The target is the Stage 0 sporulation protein A homolog from Thermincola.

Target sequence: MSGFPLKVLIIDDQAGVRHLLEAVAQEEGCQTFTGCNGFEAVDQVKKNQPDLIFMDIRMPGMDGTQALEIILQMGLDIEIVMMTAFAEKEVLDKTPSGRVRYLIKPFDIEEIRSIIRTLADNGNNRQISVG

Starting antibody Fv, numbered sequentially along its heavy (H:) and light (L:) chains: VH: EVQLQQSGPELVKPGASVKISCKASGYGSTNFGINWVKQSHGKNLEWIGLISLDFDFKRYNQKFKGKATLTVDKSSRTAYMELLSLTSEDSAVYYCARIDGFDNTLAVWGAGTTVTVSS VL: DIQMTQTTSSLSASLGDRVTISCRASQDRSNYLHWYQQKPDGTVNLLIFYANRLHSGVPSRFSGSGSGTDYSLTISNLEQEDIATYFCQQRRFGYRTFGGGTKLEIK

A model of the two together, with the target as the first chain:
């Protein structure tokens, strides 16, 4: 279903990372939103209800782990990709479900494209969201 | 810990509407998603939709838009589902279930509410 | 739309048996498959989430397996309390689809 662009939220405190991922997602036809900390992540999820989140674990203020907990408890149907260093991934293993996917830094741009394209193909059966 | 208490059985006439409830209780009963599931003929399960007790959010299965309306009373921690323009096809057991935020599963279910549309 | 098929609607087995219940998705676009148990009194329990992870408090005689379009729930050493109907369920972008259920009876 190519009539709806995927909504992609990118949360990273580093502007360079945000701009890179936003550009990659926009090249794939996505509508993008950004934030630089966990508070903005939670706010953007409530406001825009994205299909996909790329969120860094380490950020000043509310970090990605704290934001993830809040977002998961909303019970929303969002695909979540946590961006993490290898050691940080071990800390996140306390969430033993397959609920989130991890992307280990440094990541390949082709990994980002692959995730987006897979989700776009799956989106053909996407339900209409009511916010 | 967390429990879901559903309202009692309903016997209603075709064309009427009915409103059933699901009350969340127990410690840590915040930030919930309450899902509703229809079971027809003691067999087929169909997801109806979900509503947040704490956030301004709800989502419907498209099949049930226009048939079901989900609301909440945040102060009493109670979710409601209203079924409109009832027909015999709406006779079923309706469950509410709490979503677990970390694995997004329906880990806690209410006992169900039987709705019988008599004609 | 994703369809979930449990081709066996009813299954009879003896106490102590190993029982396998199958579930097939119409497409391999689902990443999430869960198994639920519904007791005769209507009580619903989560057994297995994400195909093979055992929910807290569920006896270890229950296990899940599979990937892609084909999934299985296995009950080893069947007990009387396992009399129930078993449903597979996929979740995808806010849409949840259940299989038709497999009723398990003890001979």
């Amino acid at each position: 279903m190519s009539g709806f662009p995927l909504k992609v939220l990118i949360i990273d405190d580093q502007a360079g990372v945000r701009h890179l991922l936003e550009a990659v997602a926009q090249e794939e036809g996505c509508q993008t939103f950004t934030g630089c900390n966990g508070f903005e992540a939670v706010d953007q999820v409530k406001k825009n209800q994205p299909d996909l989140i790329f969120m860094d674990i380490r950020m000043p203020g509310m970090d990605g782990t704290q934001a993830l907990e809040i977002i998961l408890q909303m019970g929303l149907d969002i695909e979540i990709v946590m961006m993490t260093a290898f050691a940080e991934k071990e800390v996140l293993d306390k969430t033993p479900s397959g609920r989130v996917r991890y992307l280990i830094k440094p990541f390949d741009i082709e990994e980002i494209r692959s995730i987006i394209r897979t989700l776009a193909d799956n989106g053909n059966n996407r339900q209409i969201s009511v916010g | 810990e967390v429990q879901l208490q559903q309202s009692g059985p309903e016997l209603v006439k075709p064309g009427a509407s009915v409103k059933i409830s699901c009350k969340a209780s127990g410690y840590g009963s915040t930030n919930f998603g309450i899902n509703w599931v229809k079971q027809s003929h003691g067999k087929n399960l169909e997801w109806i939709g979900l509503i947040s007790l704490d956030f301004d959010f709800k989502r419907y299965n498209q099949k049930f838009k226009g048939k079901a309306t989900l609301t909440v009373d945040k102060s009493s921690r109670t979710a409601y589902m209203e079924l409109l323009s009832l027909t015999s096809e709406d006779s079923a057991v309706y469950y509410c279930a709490r979503i677990d935020g970390f694995d997004n599963t329906l880990a806690v279910w209410g006992a169900g509410t039987t709705v019988t549309v008599s004609s | 739309d994703i369809q979930m098929t449990q081709t066996t609607s009813s299954l009879s087995a003896s106490l102590g048996d190993r029982v396998t219940i199958s579930c097939r998705a119409s497409q391999d676009r689902s990443n999430y498959l869960h198994w639920y148990q519904q007791k005769p009194d209507g009580t619903v329990n989560l057994l297995i989430f994400y195909a093979n992870r055992l929910h807290s408090g569920v006896p270890s005689r229950f296990s899940g397996s599979g990937s892609g379009t084909d999934y299985s729930l296995t009950i080893s050493n069947l007990e009387q309390e396992d009399i129930a109907t078993y449903f597979c369920q996929q979740r995808r972008f806010g849409y949840r689809t259940f299989g038709g259920g497999t009723k398990l009876e003890i001979k």

All structures here are computer models, and all binding effects are predicted from them rather than measured.

## Candidate 1: H:F102R

The predicted binding outcome for H:F102R, compared with the parent sequence (the best design so far), is a loss. In CDR-H3, H:Phe102 rests against target Leu72 and Thr95, whereas the arginine variant cannot be placed reliably. A charged side chain is probably a poor substitute for a ring beside leucine. The parent sequence stays.

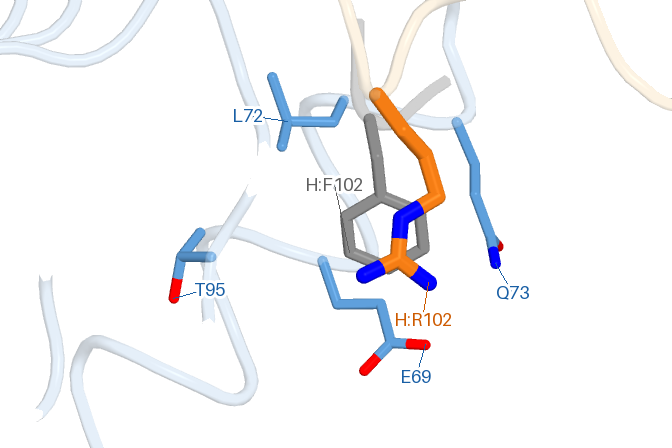
H:F102R, with the old side chain in gray, the new one in orange, and target Glu69, Leu72, Gln73 and Thr95 in blue. Here and below, any dashes link polar atoms that lie close in one sampled model; the text follows the consensus of the predictions, so the two can differ.

## Candidate 2: H:I99Q

The H:I99Q variant is predicted to leave the antibody less able to bind the target. H:Ile99 in CDR-H3 only grazes target Gly75, and the variant's position is uncertain, so the contacts do not explain the loss. Isoleucine, which may help support the loop, is retained.

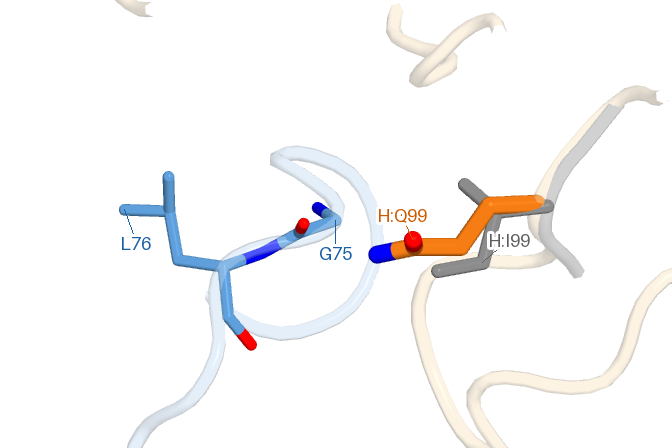
H:I99Q laid onto the parent pose, near target Gly75 and Leu76.

## Candidate 3: L:R92K

What L:R92K produces in the model is weaker binding. L:Arg92 in CDR-L3 lies against target Asn122; with lysine, no dependable arrangement emerges. Both residues are positive, so preserving charge appears insufficient here. The replacement is dropped.

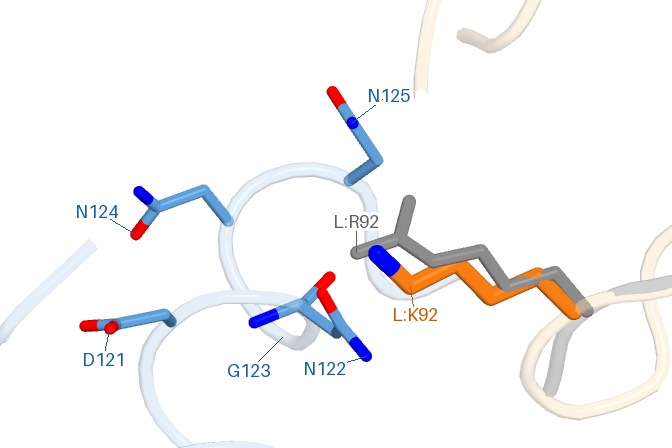
L:R92K laid onto the parent pose, beside target Asp121 through Asn125.

## Candidate 4: L:R53S and L:R92K

As far as predicted binding goes, L:R53S with L:R92K is detrimental. In the parent, L:Arg53 of CDR-L2 meets target Pro96 and L:Arg92 meets target Asn122. The new contacts are unresolved. Because the lysine is already unfavorable alone, the effect of serine cannot be read from this pair, and neither is kept.

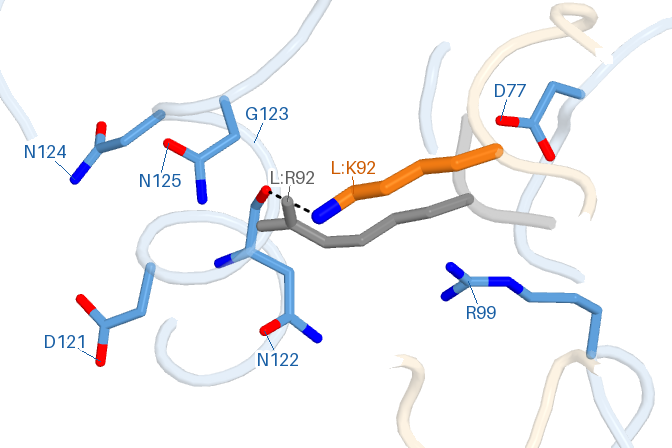
L:R92K with target Asp77, Arg99 and Asp121 through Asn125.

## Candidate 5: H:I99Y and H:F102S

The expected effect of H:I99Y with H:F102S on affinity is detrimental. The pair adds bulk near target Gly75 and removes the ring that lies against target Leu72 and Thr95, and the resulting complex is poorly defined. Crowding or lost nonpolar contact could be responsible. Both replacements are discarded.

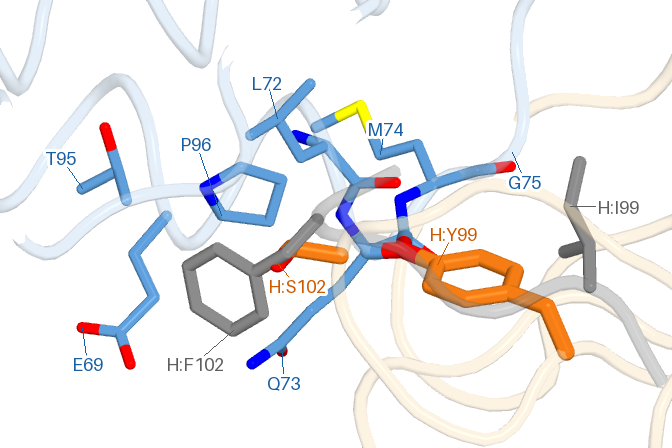
H:F102S and H:I99Y near target Leu72, Gly75 and Thr95.

## Candidate 6: H:F57N and H:F102Y

With H:F57N and H:F102Y in place, the antibody is predicted to bind more loosely. H:Phe57 in CDR-H2 contacts target Gln49 and Leu76, while H:Phe102 contacts target Leu72 and Thr95. Both replacements add polarity beside a leucine, which may be costly, but the variant has no trustworthy geometry and the effects cannot be separated. The starting design remains the parent sequence.

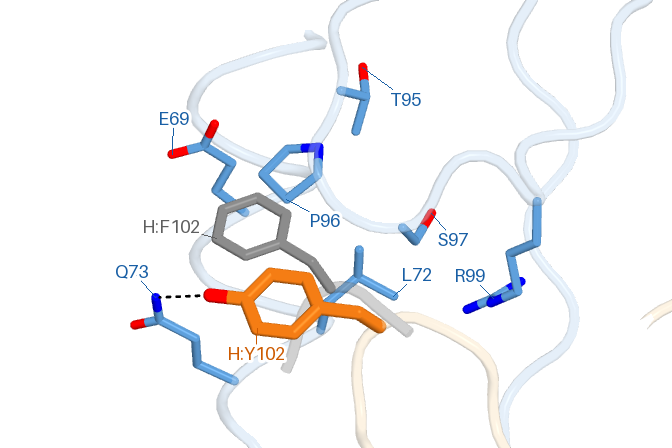
H:F102Y near target Leu72, Gln73, Thr95 and Pro96.

## Candidate 7: L:R92L

Against the parent sequence, the computed binding outcome for L:R92L is a gain. Where arginine presses against target Asn122, leucine only brushes target Arg101 and Asn122. Elsewhere, H:Phe102 exchanges target Thr95 for Gln73, and L:Tyr50 loses its packing with target Arg99.

Removing a positive charge near target Arg101 may relieve repulsion, which lysine would not do. L:R92L enters the parent sequence.

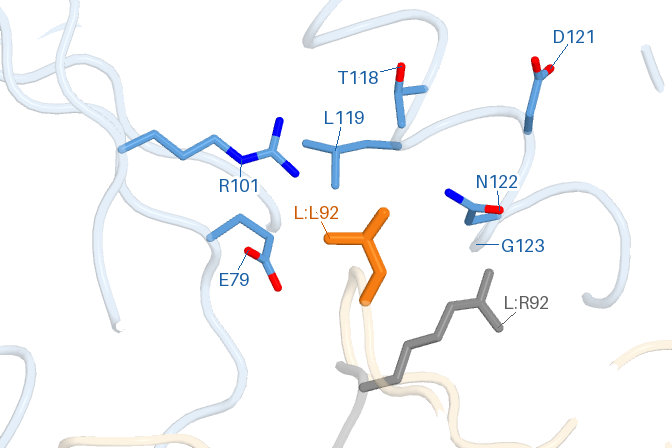
L:R92L among target Glu79, Arg101, Leu119 and Asn122.

## Candidate 8: H:N31D and L:R91Y

The variant carrying H:N31D and L:R91Y is expected to be far less able to bind the target. L:Arg91 in CDR-L3 forms a salt bridge with target Glu79, despite lying close to the target's positive Arg99. H:Asn31 in CDR-H1 skims target Gln73, Met74 and Gly75.

The variant's placement is unclear, but tyrosine cannot form a salt bridge. This is a plausible cause, although the aspartate may contribute. Neither is adopted.

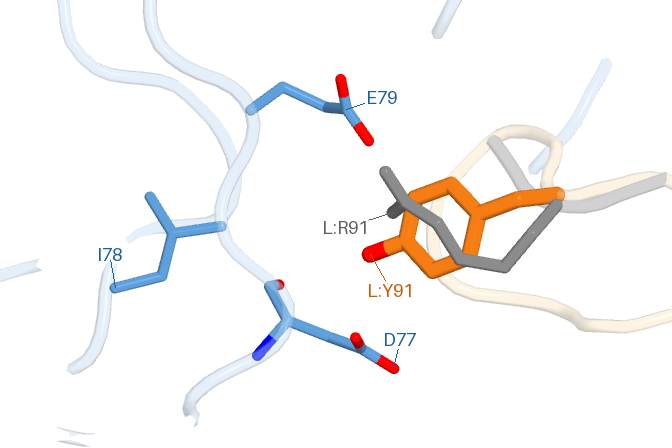
L:R91Y laid onto the parent pose, beside target Asp77, Ile78 and Glu79.

## Candidate 9: L:F93I

L:F93I produces weaker predicted binding. L:Phe93 in CDR-L3 sits against target Leu119 and hydrogen-bonds through its own backbone to target Glu79. With isoleucine the antibody shifts, and the side chain meets target Leu6, Asp51 and Leu119, but the hydrogen bond disappears. The ring may hold the loop in a better position than the branched side chain does. Phenylalanine stays.

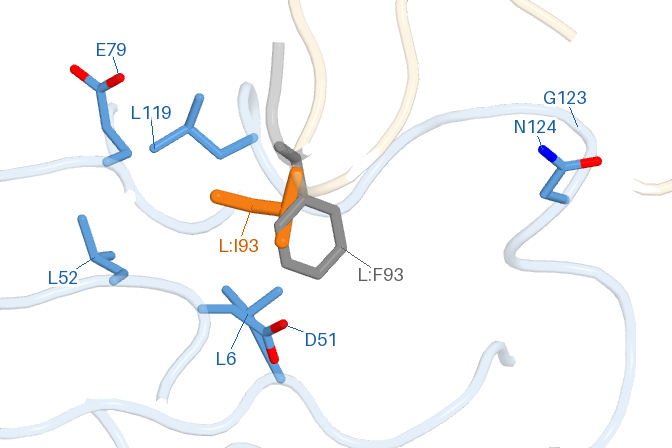
L:F93I among target Leu6, Asp51, Glu79 and Leu119.

## Candidate 10: L:R96N

For binding the target, L:R96N is predicted to be strongly detrimental. L:Arg96 in CDR-L3 makes a salt bridge with target Asp77, and the model finds no convincing arrangement for the variant. Asparagine has neither the charge nor the reach of arginine, so the loss suggests that this bridge is an anchor. Arginine is retained.

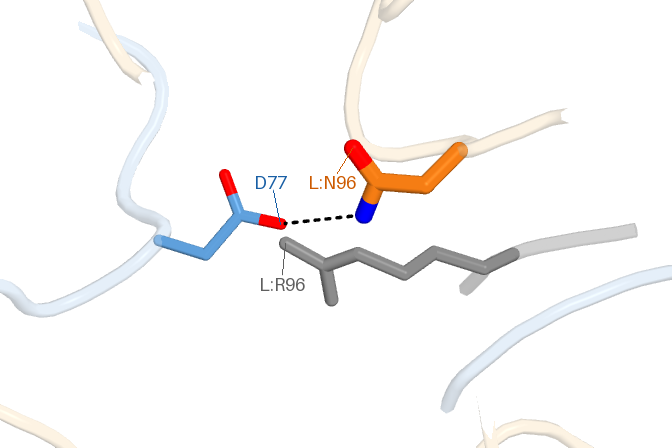
L:R96N beside target Asp77.

## Candidate 11: H:D56S

The computed effect of H:D56S on affinity is severely detrimental. H:Asp56 in CDR-H2 hydrogen-bonds to target Gln49 through its backbone, which serine also possesses, so this contact alone does not explain the result. The variant's geometry is uncertain. Aspartate may stabilize the turn that presents the backbone, and it stays.

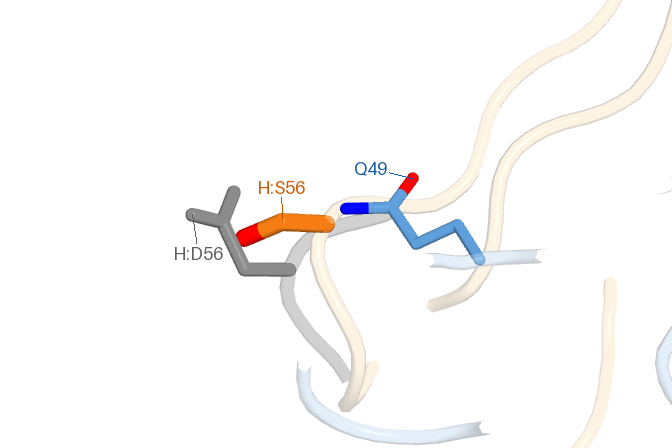
H:D56S beside target Gln49.

## Candidate 12: L:Y50W and L:R53N

Once L:Y50W and L:R53N are introduced, the antibody is expected to bind much more loosely. In the parent's CDR-L2, L:Tyr50 lies on target Gly98 and L:Arg53 lightly touches target Ser97. No reliable contacts can be assigned afterward. Tryptophan may be too bulky against this target loop, or asparagine too short to reach it. The pair is dropped.

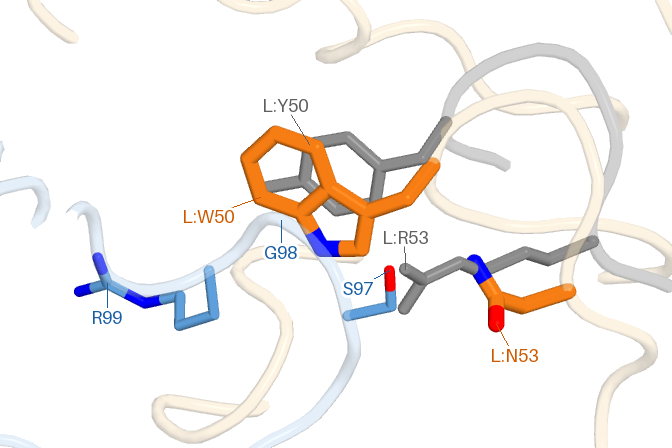
L:Y50W and L:R53N beside target Ser97, Gly98 and Arg99.

## Candidate 13: H:N31L and L:Q27T

Relative to the parent sequence, the predicted binding outcome for H:N31L with L:Q27T is a large loss. H:Asn31 makes only glancing contact with target Gln73 through Gly75, and L:Gln27 in CDR-L1 has no consistent target partner. With the variant's placement also in doubt, the contacts leave the loss unexplained. Neither replacement is kept.

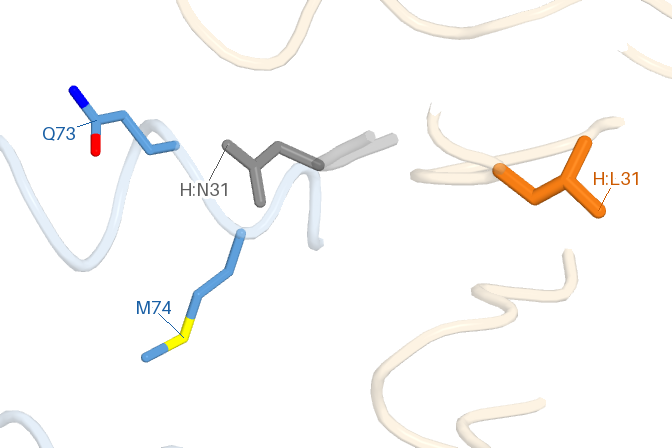
H:N31L laid onto the parent pose, near target Gln73 and Met74.

## Candidate 14: H:S52H and L:G94R

The variant combining H:S52H and L:G94R is predicted to be better able to bind the target. In CDR-H2, H:Ser52 scarcely reaches target Leu76, whereas histidine packs against it. In CDR-L3, L:Gly94 only grazes target Asp77 and Glu79, whereas arginine lies along Asp77 and forms a salt bridge with target Asp51. The antibody shifts, and H:Asp103 gains contact with target Pro96.

The larger side chains seem to fill unused space, with arginine also complementing an acidic patch. Their separate contributions are unknown, and both join the parent sequence.

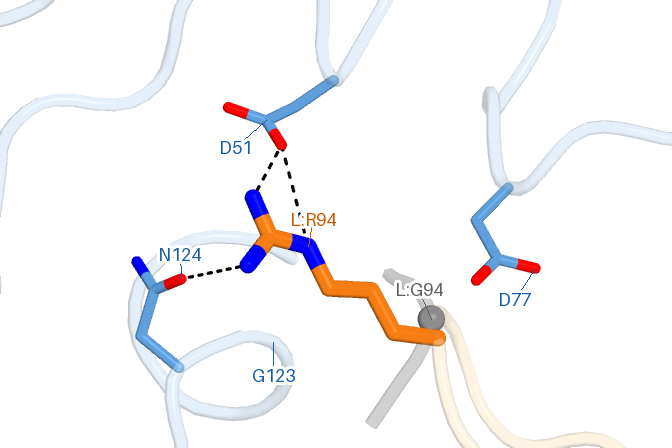
L:G94R near target Asp51 and Asp77.

## Candidate 15: L:Y32R

What L:Y32R produces is essentially unaltered predicted binding. L:Tyr32 in CDR-L1 rests on target Gly98 and hydrogen-bonds to its backbone. Arginine keeps that bond and trades the packing for a salt bridge with target Glu79. H:Asn31, L:Arg91 and L:Arg94 gain packing with target Met74, Asp77 and Phe4, respectively.

Lost ring contact and the cost of stripping water from another charge may offset these gains. The parent sequence keeps tyrosine.

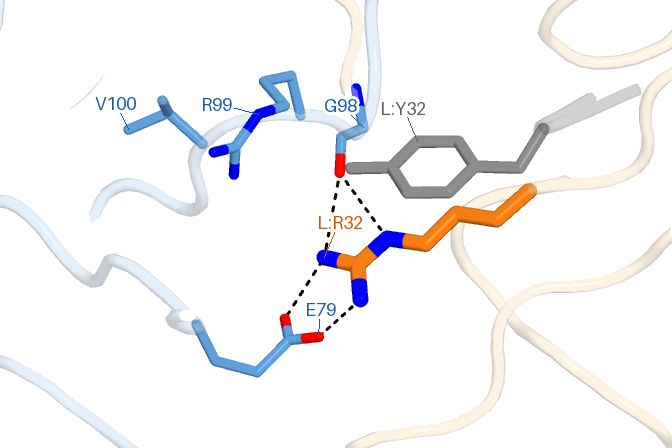
L:Y32R near target Glu79, Gly98 and Arg99.

## Candidate 16: H:F57Q

As far as modelled binding goes, H:F57Q is beneficial. Phenylalanine contacts target Gln49 and Leu76. Glutamine keeps Leu76, lies against target Asp77 and hydrogen-bonds to its backbone. As the antibody shifts, H:Asn31, H:Phe55 and H:Ile99 gain packing with target Met74, Gln49 and Asp77, respectively. H:Asp103 and L:Tyr50 leave target Pro96, and L:Phe93 leaves target Gly123.

Glutamine appears long enough to pack while its amide reaches the backbone. Asparagine may fall short, although candidate 6 does not test it alone. H:F57Q is carried forward.

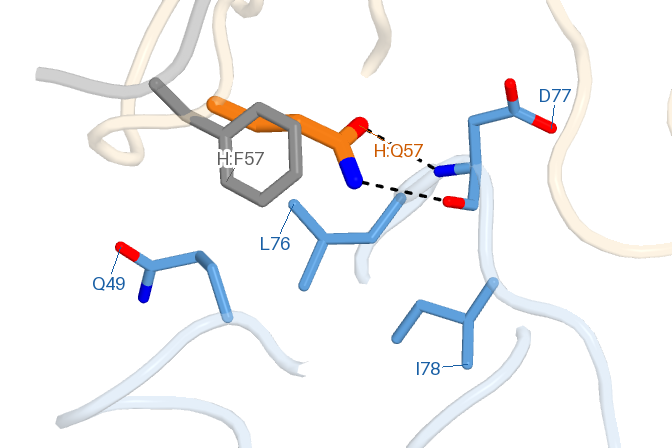
H:F57Q, with the old binder laid onto the new pose, near target Gln49, Leu76 and Asp77.

## The design and its interface

The best design carries L:R92L, H:S52H, L:G94R and H:F57Q. It is predicted to bind far better than the starting design, with moderate confidence in the modelled interface.

Final sequence: VH: EVQLQQSGPELVKPGASVKISCKASGYGSTNFGINWVKQSHGKNLEWIGLIHLDFDQKRYNQKFKGKATLTVDKSSRTAYMELLSLTSEDSAVYYCARIDGFDNTLAVWGAGTTVTVSS VL: DIQMTQTTSSLSASLGDRVTISCRASQDRSNYLHWYQQKPDGTVNLLIFYANRLHSGVPSRFSGSGSGTDYSLTISNLEQEDIATYFCQQRLFRYRTFGGGTKLEIK

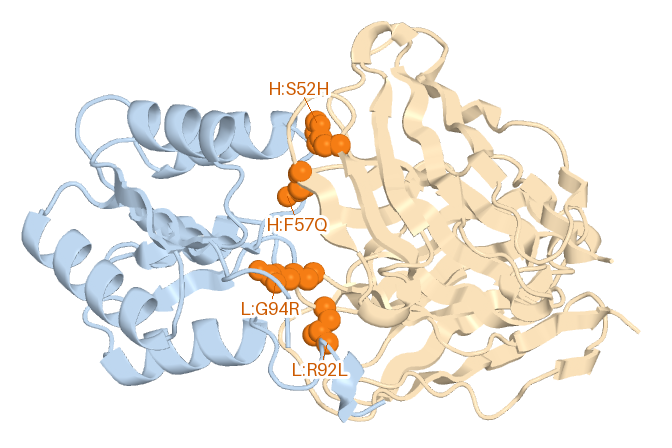
The whole final complex, with the target in pale blue, the binder in pale orange and side chains that differ from the start as orange spheres.

The predictions favor positive side chains directed at target Asp51, Asp77 and Glu79. H:Arg59, L:Arg91, L:Arg94 and L:Arg96 supply these salt bridges, with the clearest individual evidence for L:Arg96. Placement matters: another arginine at L:32 brings no predicted gain, and at L:92, near target Arg101, leucine is preferred to arginine or lysine.

Around these charges, the models favor aromatic rings, with H:Phe102 against target Leu72 and Gln73, and L:Phe93 against target Leu6 and Leu119. Along target Met74 through Asp77, they favor side chains that both pack and hydrogen-bond to the backbone, as H:Gln57 and H:His52 do, though histidine is tested only alongside L:Arg94.

The predictions argue against removing the L:Arg96 bridge, giving up either ring, or assuming that H:Asp56 and H:Ile99 are dispensable because their side chains initially make little contact. They also suggest caution at H:Asn31, L:Arg91, L:Tyr50 and L:Arg53, where the evidence comes only from paired replacements.